The target is a NIPSNAP family protein from Streptomyces.

Target sequence: MITCVIDYTIDPAKIDAFEEFARRWIDLVNRHGGTHHGYYLPGEGASDKALALFSFPDLASYERYRMLFGQDPEFIAADAVRDDSSCVIRYERTFMRPLLPSDPQDSR

Starting nanobody, numbered sequentially along the chain: EVQLVESGGGLVQPGGSLRLSCAASGRTSGVERMGWYRQAPGKGRELVAGIIVNIDELGYADSVKGRFTISRDNAKNTLYLQMNSLRPEDTAVYYCAFFSNEIYDYNGGDKDYWGQGTLVTVSS

The two are predicted to dock like this:
């Protein structure tokens, strides 16, 4: 299992567009072989930083998801929300090996 | 900057083997993902085999599993693809690619580095 970590620099004046982009992307990852762990938006501190985390079973499943970029109408529409608003200034992608809770029933 | 040069392509009969090499030069410290991709005539580019560098995770297309092996030699800055049991449907231009973890900068877009490609033809 691999986790994709996206470190965003966003335009704070366009947070509503960024949130719409994020909602669409959560759904796209979840429907195309991944598991989305959520977007994390500015709260206290820097107003222009956001984070997204999502996982795929392996690199091959990630690459199949990547093949939909620029091809699938829903991916194109989600990209248009980002690009038409210019809500994302830059982002950086990092792959990490996840260490996730294995059982949500864990006692405290 | 990273520069990539592929070699080892050619004409081979079905069932044969080839070994592709990708020599990388320049600064590779920011590269997070590398791999072999192929593009057959009239088709899009697809993953053949890849490595995520910092976690040493390998991935293969289903069509090549058990036949192809990706490897690298860090001392030589070289990525390899061993292709065994070749089939006519493996005929394509094979590209080596290295991917940076930075996606936007002043000029926009990902920092992707691609080789020129090497032709593999599998035909009797």

The structures and binding effects described here may be plausible, but all are computed rather than measured.

The first candidate makes the nanobody mutations Gly59Trp, Glu102Trp and Tyr104Asp, and ranks worse than the starting design, which remains the parent sequence. Binder Tyr104 originally rests against target Tyr91, while the other two positions only graze the target. The mutant cannot be placed reliably, so the cause is unclear.

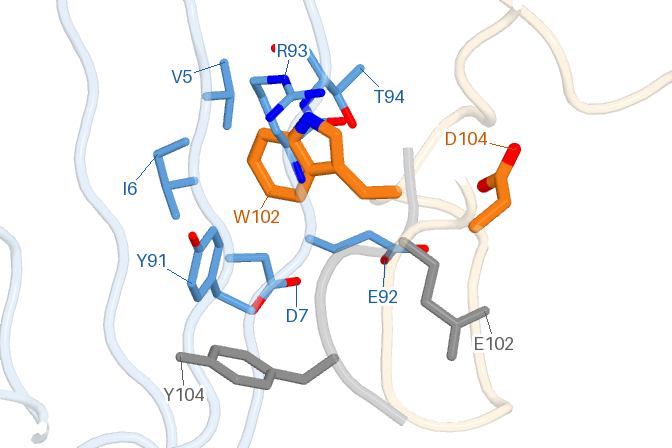
Glu102Trp and Tyr104Asp are laid onto the earlier pose near target Tyr91 and Glu92, with old side chains gray, new ones orange and target residues blue. In every panel, a dashed line is a polar contact in that particular model; the description keeps to bonds found in a majority of the models.

With Arg33His, Gly59Phe and Tyr104Leu, predicted affinity is lower. No trustworthy pose emerges, but a mostly neutral histidine would probably give up the salt bridge from CDR1 Arg33 to target Glu63.

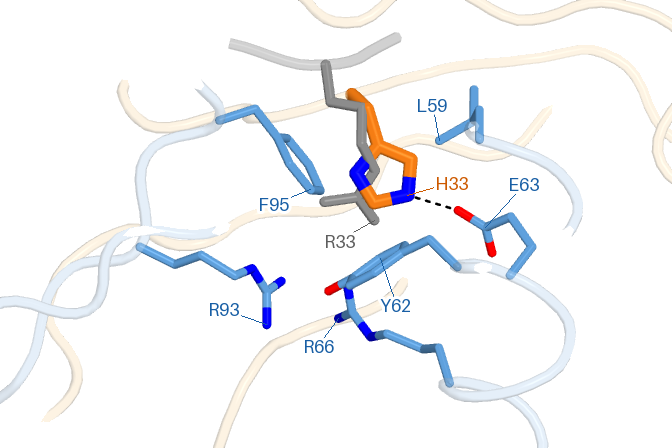
Arg33His is shown with target Tyr62, Glu63 and Phe95.

The CDR2 mutations Ile51Leu, Ile55Asn and Gly59Leu are strongly disfavored by the calculation. The new binding mode is uncertain, though polar asparagine may be a poor substitute where binder Ile55 meets target Ile2, Met96 and Arg97. As in the preceding candidates, bulk at binder position 59 is another possible cause.

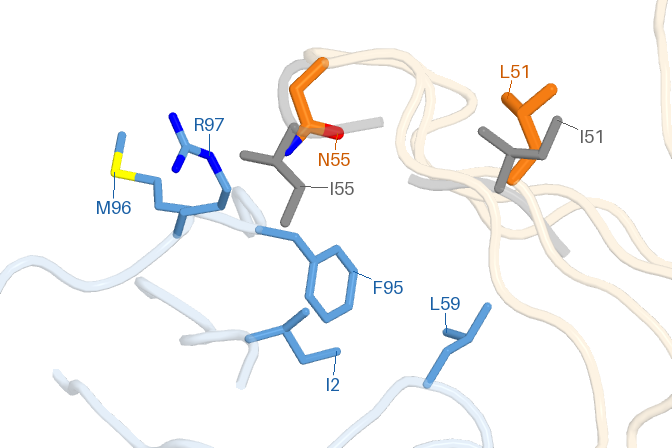
Ile55Asn and Ile51Leu appear with target Ile2, Leu59, Met96 and Arg97.

Glu32Arg, Gly59Ala and Tyr104Asn leave predicted binding essentially unchanged and are not kept. Binder position 32 loses its salt bridge to target Arg93, and position 104 leaves target Tyr91. The small alanine fits against target Leu59 and Ala60, and binder Glu57 also engages that leucine, which may offset the losses.

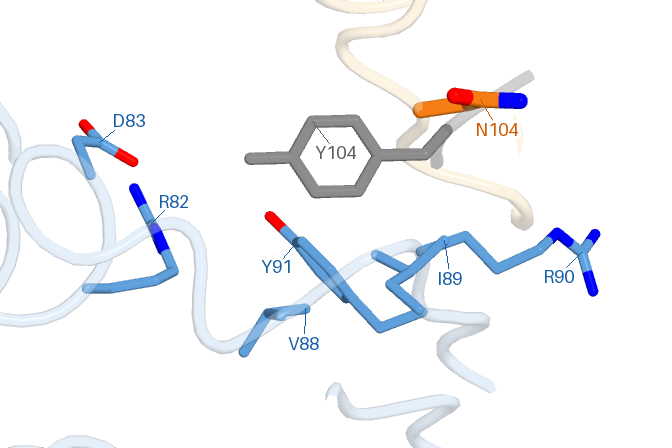
Tyr104Asn is drawn beside target Ile89, Arg90 and Tyr91.

Ser100Thr, in CDR3, ranks about level with the parent sequence, which stays in place. Serine only brushes target Arg93 and threonine makes no consistent contact, so this side chain appears to contribute little directly.

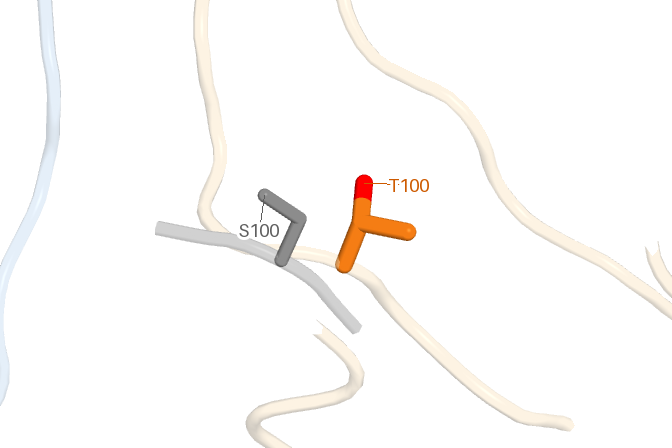
Ser100Thr is shown with no target residue near enough to draw.

Arg33Lys with Ile103Val makes little difference to predicted affinity and is not adopted. Lysine keeps the salt bridge to target Glu63 and the contact with target Phe95, suggesting that either long cation serves. Binder position 103 loses its backbone hydrogen bond to target Tyr91 at no evident net cost.

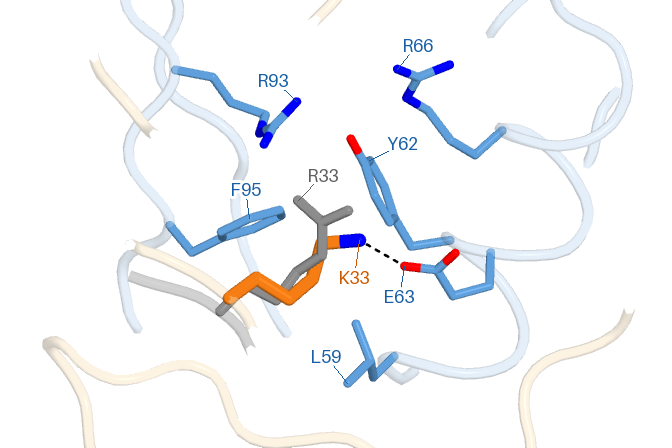
Arg33Lys appears among target Tyr62, Glu63 and Phe95.

With Asn101Lys alone, predicted affinity rises, and this candidate becomes the parent sequence. The CDR3 asparagine already lies against target Glu92, and lysine adds a salt bridge to it, a likely source of the gain. The backbone pairing with target Arg93 passes from binder position 101 to Glu102, and binder Tyr104 reaches target Val88.

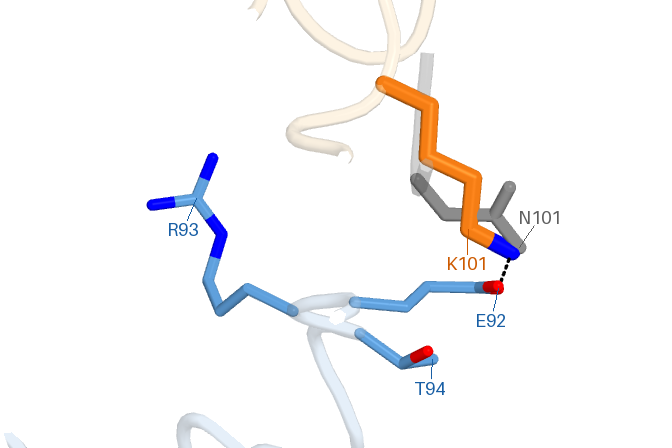
Asn101Lys is drawn with target Glu92, Arg93 and Thr94.

Glu32Lys, in CDR1, reduces predicted binding. The glutamate pairs with target Arg93 and touches target Phe95, whereas the mutant has no dependable pose. Losing that charge pair may be the reason, in which case the accompanying mutations presumably compensate in the earlier Glu32Arg candidate.

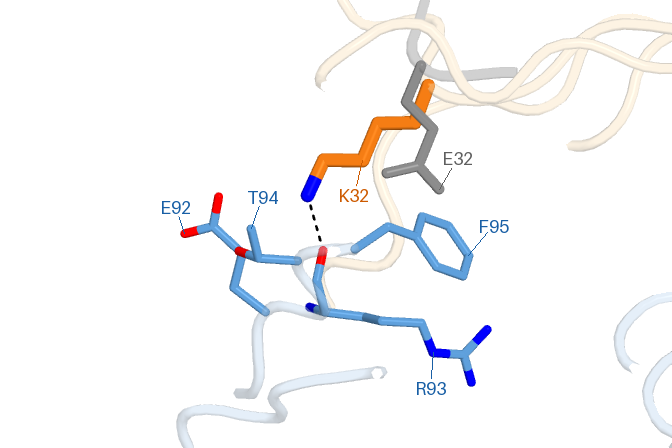
Glu32Lys is shown near target Arg93 and Phe95.

The candidate carrying Arg33His and Tyr106Phe ranks worse. Histidine offers target Glu63 a hydrogen bond in place of a salt bridge, and binder Glu102 loses its pairing with target Arg66. These losses seem to outweigh the phenylalanine's new contacts with target Arg82, Asp83 and Val88.

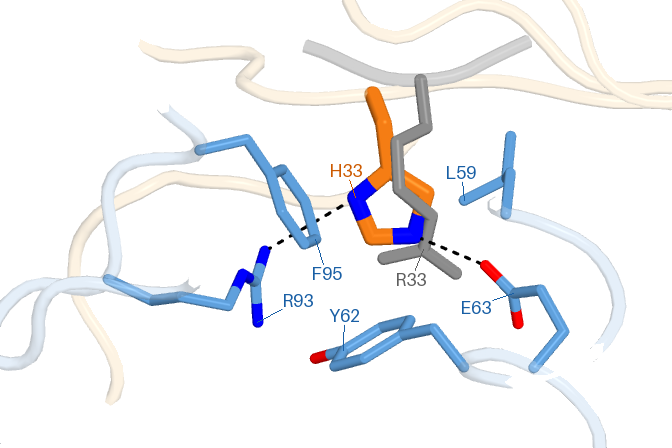
Arg33His appears beside target Glu63, Arg93 and Phe95.

Glu57Tyr and Leu58Ile, in CDR2, are favored by the calculation and both enter the parent sequence. Tyrosine keeps the glutamate's contact with target Ile2, and also lies against target Leu59 and hydrogen bonds to its backbone. An aromatic ring plausibly suits this hydrophobic patch better than a carboxylate. Binder position 58 makes no lasting contact either way, though an indirect contribution is possible.

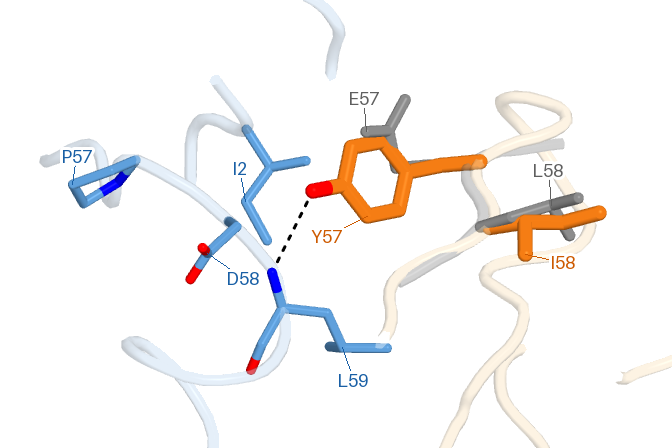
Glu57Tyr and Leu58Ile are drawn with target Ile2 and Leu59.

After Ile52Leu, Ser100Glu and Tyr106Gly, predicted binding is improved, and all three are carried forward. The contacts do not readily explain why. Leucine meets target Ile2, Leu59 and Phe95 just as isoleucine does, and neither new CDR3 residue holds onto the target. Binder Tyr104 gains contact with target Arg90, while some contacts elsewhere disappear.

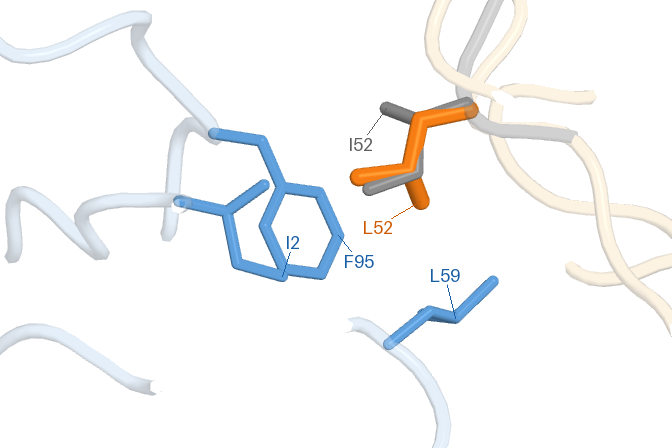
Ile52Leu is shown among target Ile2, Leu59 and Phe95.

With Ile103Phe and Asp105Gln in CDR3, predicted affinity falls sharply. Phenylalanine still touches target Glu92, and glutamine stays peripheral. Binder Lys101 regains a salt bridge to Glu92 that the current parent sequence lacks, but loses a hydrogen bond to the backbone of target Arg93. The loop may shift, although these modest changes hardly account for the drop.

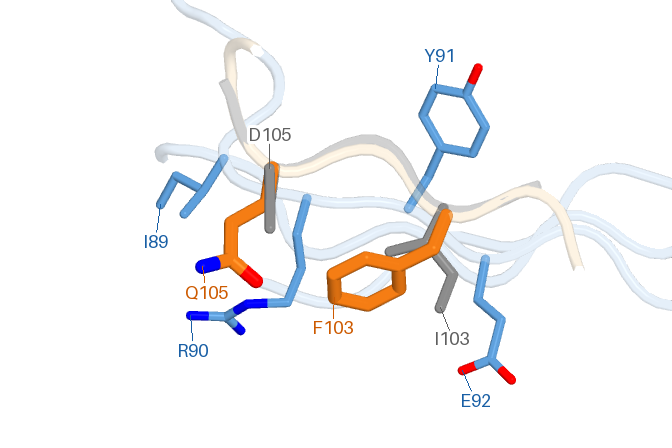
Ile103Phe and Asp105Gln appear along target Ile89 to Glu92.

Arg33Ser with Tyr104Arg ranks far worse. Serine is too short to keep the contacts with target Glu63 and Phe95. At binder position 104, arginine forms a salt bridge with target Asp83, but gives up the ring's contacts with target Val88 and Arg90 and brings positive charge near target Arg82. Either mutation could be costly.

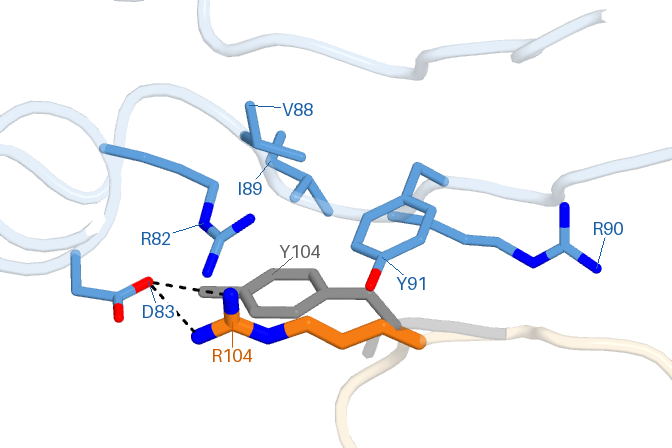
Tyr104Arg is drawn with target Arg82, Asp83, Val88 and Tyr91.

For Ile55Val with Glu102Arg, predicted affinity is much lower. Binder Glu102 forms salt bridges with target Arg66 and Arg93, and arginine forfeits these while preserving the backbone pairing. Reversing the charge beside this basic patch is a likely cause, though the smaller valine also loses touch with target Phe95.

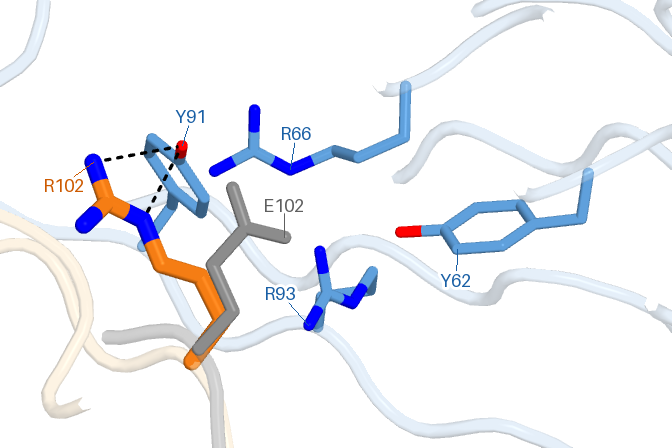
Glu102Arg is shown with target Arg66, Tyr91 and Arg93.

Glu102Asp and Asp110Glu give higher predicted affinity and join the parent sequence. The shorter aspartate keeps its bonds to target Tyr91 and Arg93 but no longer reaches target Arg66. Binder position 110, previously without a stable contact, now forms salt bridges with both arginines. Sharing the basic patch between two CDR3 acids may balance its charge better.

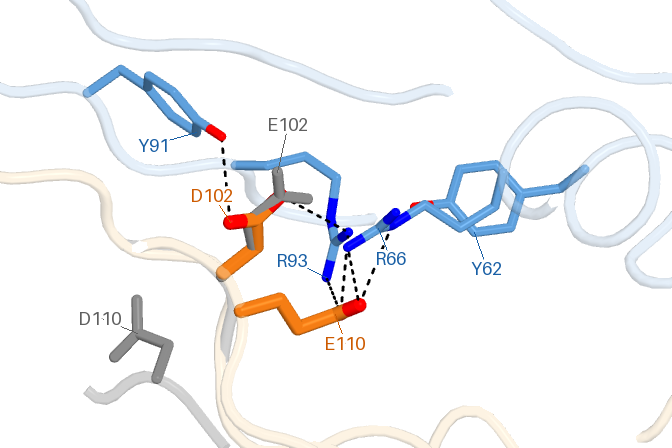
Glu102Asp and Asp110Glu appear with target Tyr62, Arg66, Tyr91 and Arg93.

Arg33Ser, Lys101Ile and Asp105Lys greatly reduce predicted binding. Serine again abandons target Glu63. Isoleucine stays against target Glu92, but without lysine's salt bridge or its hydrogen bonds to target Arg93 and Thr94. Binder position 105 remains at the margin, so the lost charge pairs are the likelier explanation.

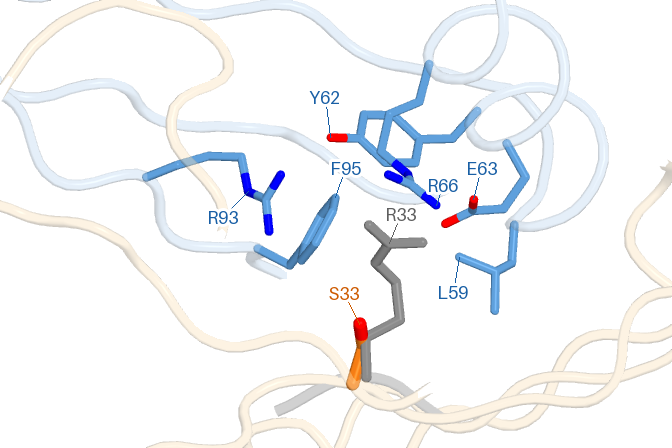
Arg33Ser is drawn near target Tyr62, Glu63 and Phe95.

Leu52Met with Asp105Met is heavily disfavored by the calculation. Binder Met52 retains leucine's hydrophobic partners, and Met105 picks up target Val88. The damage may lie in CDR1, where Glu32 loses target Arg93 and Phe95, and Arg33 loses target Tyr62.

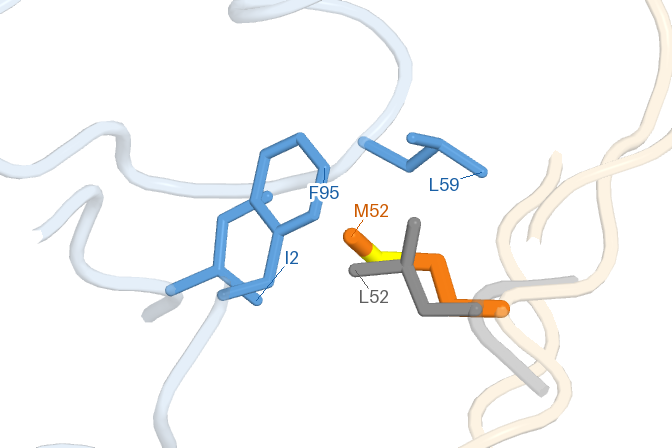
Leu52Met is shown beside target Ile2, Leu59 and Phe95.

Lys101Tyr and Ile103Lys together rank far worse. Tyrosine hydrogen bonds to the target backbone from Tyr91 to Arg93 but cannot form a salt bridge with target Glu92, and the new lysine touches that acid without restoring one. Binder Glu32 and Arg33 also come away from target Phe95, suggesting a wider disturbance.

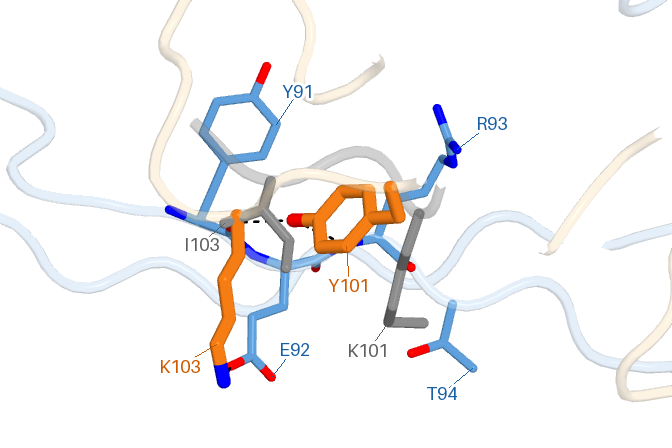
Lys101Tyr and Ile103Lys appear along target Tyr91 to Thr94.

The best design overall carries Ile52Leu, Glu57Tyr, Leu58Ile, Ser100Glu, Asn101Lys, Glu102Asp, Tyr106Gly and Asp110Glu. It ranks far better than the starting nanobody, and its interface is predicted with confidence.

Final sequence: EVQLVESGGGLVQPGGSLRLSCAASGRTSGVERMGWYRQAPGKGRELVAGILVNIDYIGYADSVKGRFTISRDNAKNTLYLQMNSLRPEDTAVYYCAFFEKDIYDGNGGEKDYWGQGTLVTVSS

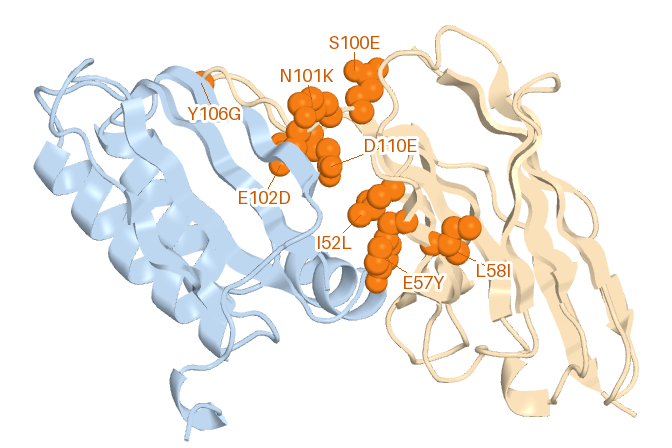
The whole final complex has the target in pale blue and the binder in pale orange, with side chains that differ from the start as orange spheres.

Against this target, the predictions favor matching charges site by site. They prefer long cations at binder positions 33 and 101, facing target Glu63 and Glu92, and acids at binder positions 32, 102 and 110 around target Arg93, with the last also reaching target Arg66. They also favor hydrophobic or aromatic side chains at binder positions 52, 55 and 57, covering the patch formed by target Ile2, Leu59 and Phe95. Binder Asp102 and Tyr104 pair their backbones with the target strand at Arg93 and Tyr91, while the tyrosine also rests against target Val88.

The calculations argue against histidine or serine at binder position 33, lysine at 32, arginine at 102, isoleucine or tyrosine at 101, and large side chains at 59. Most of these appear only alongside other mutations, so their individual effects are inferred. Extra contacts at the rim are not favored when they come with the loss of the central salt bridges.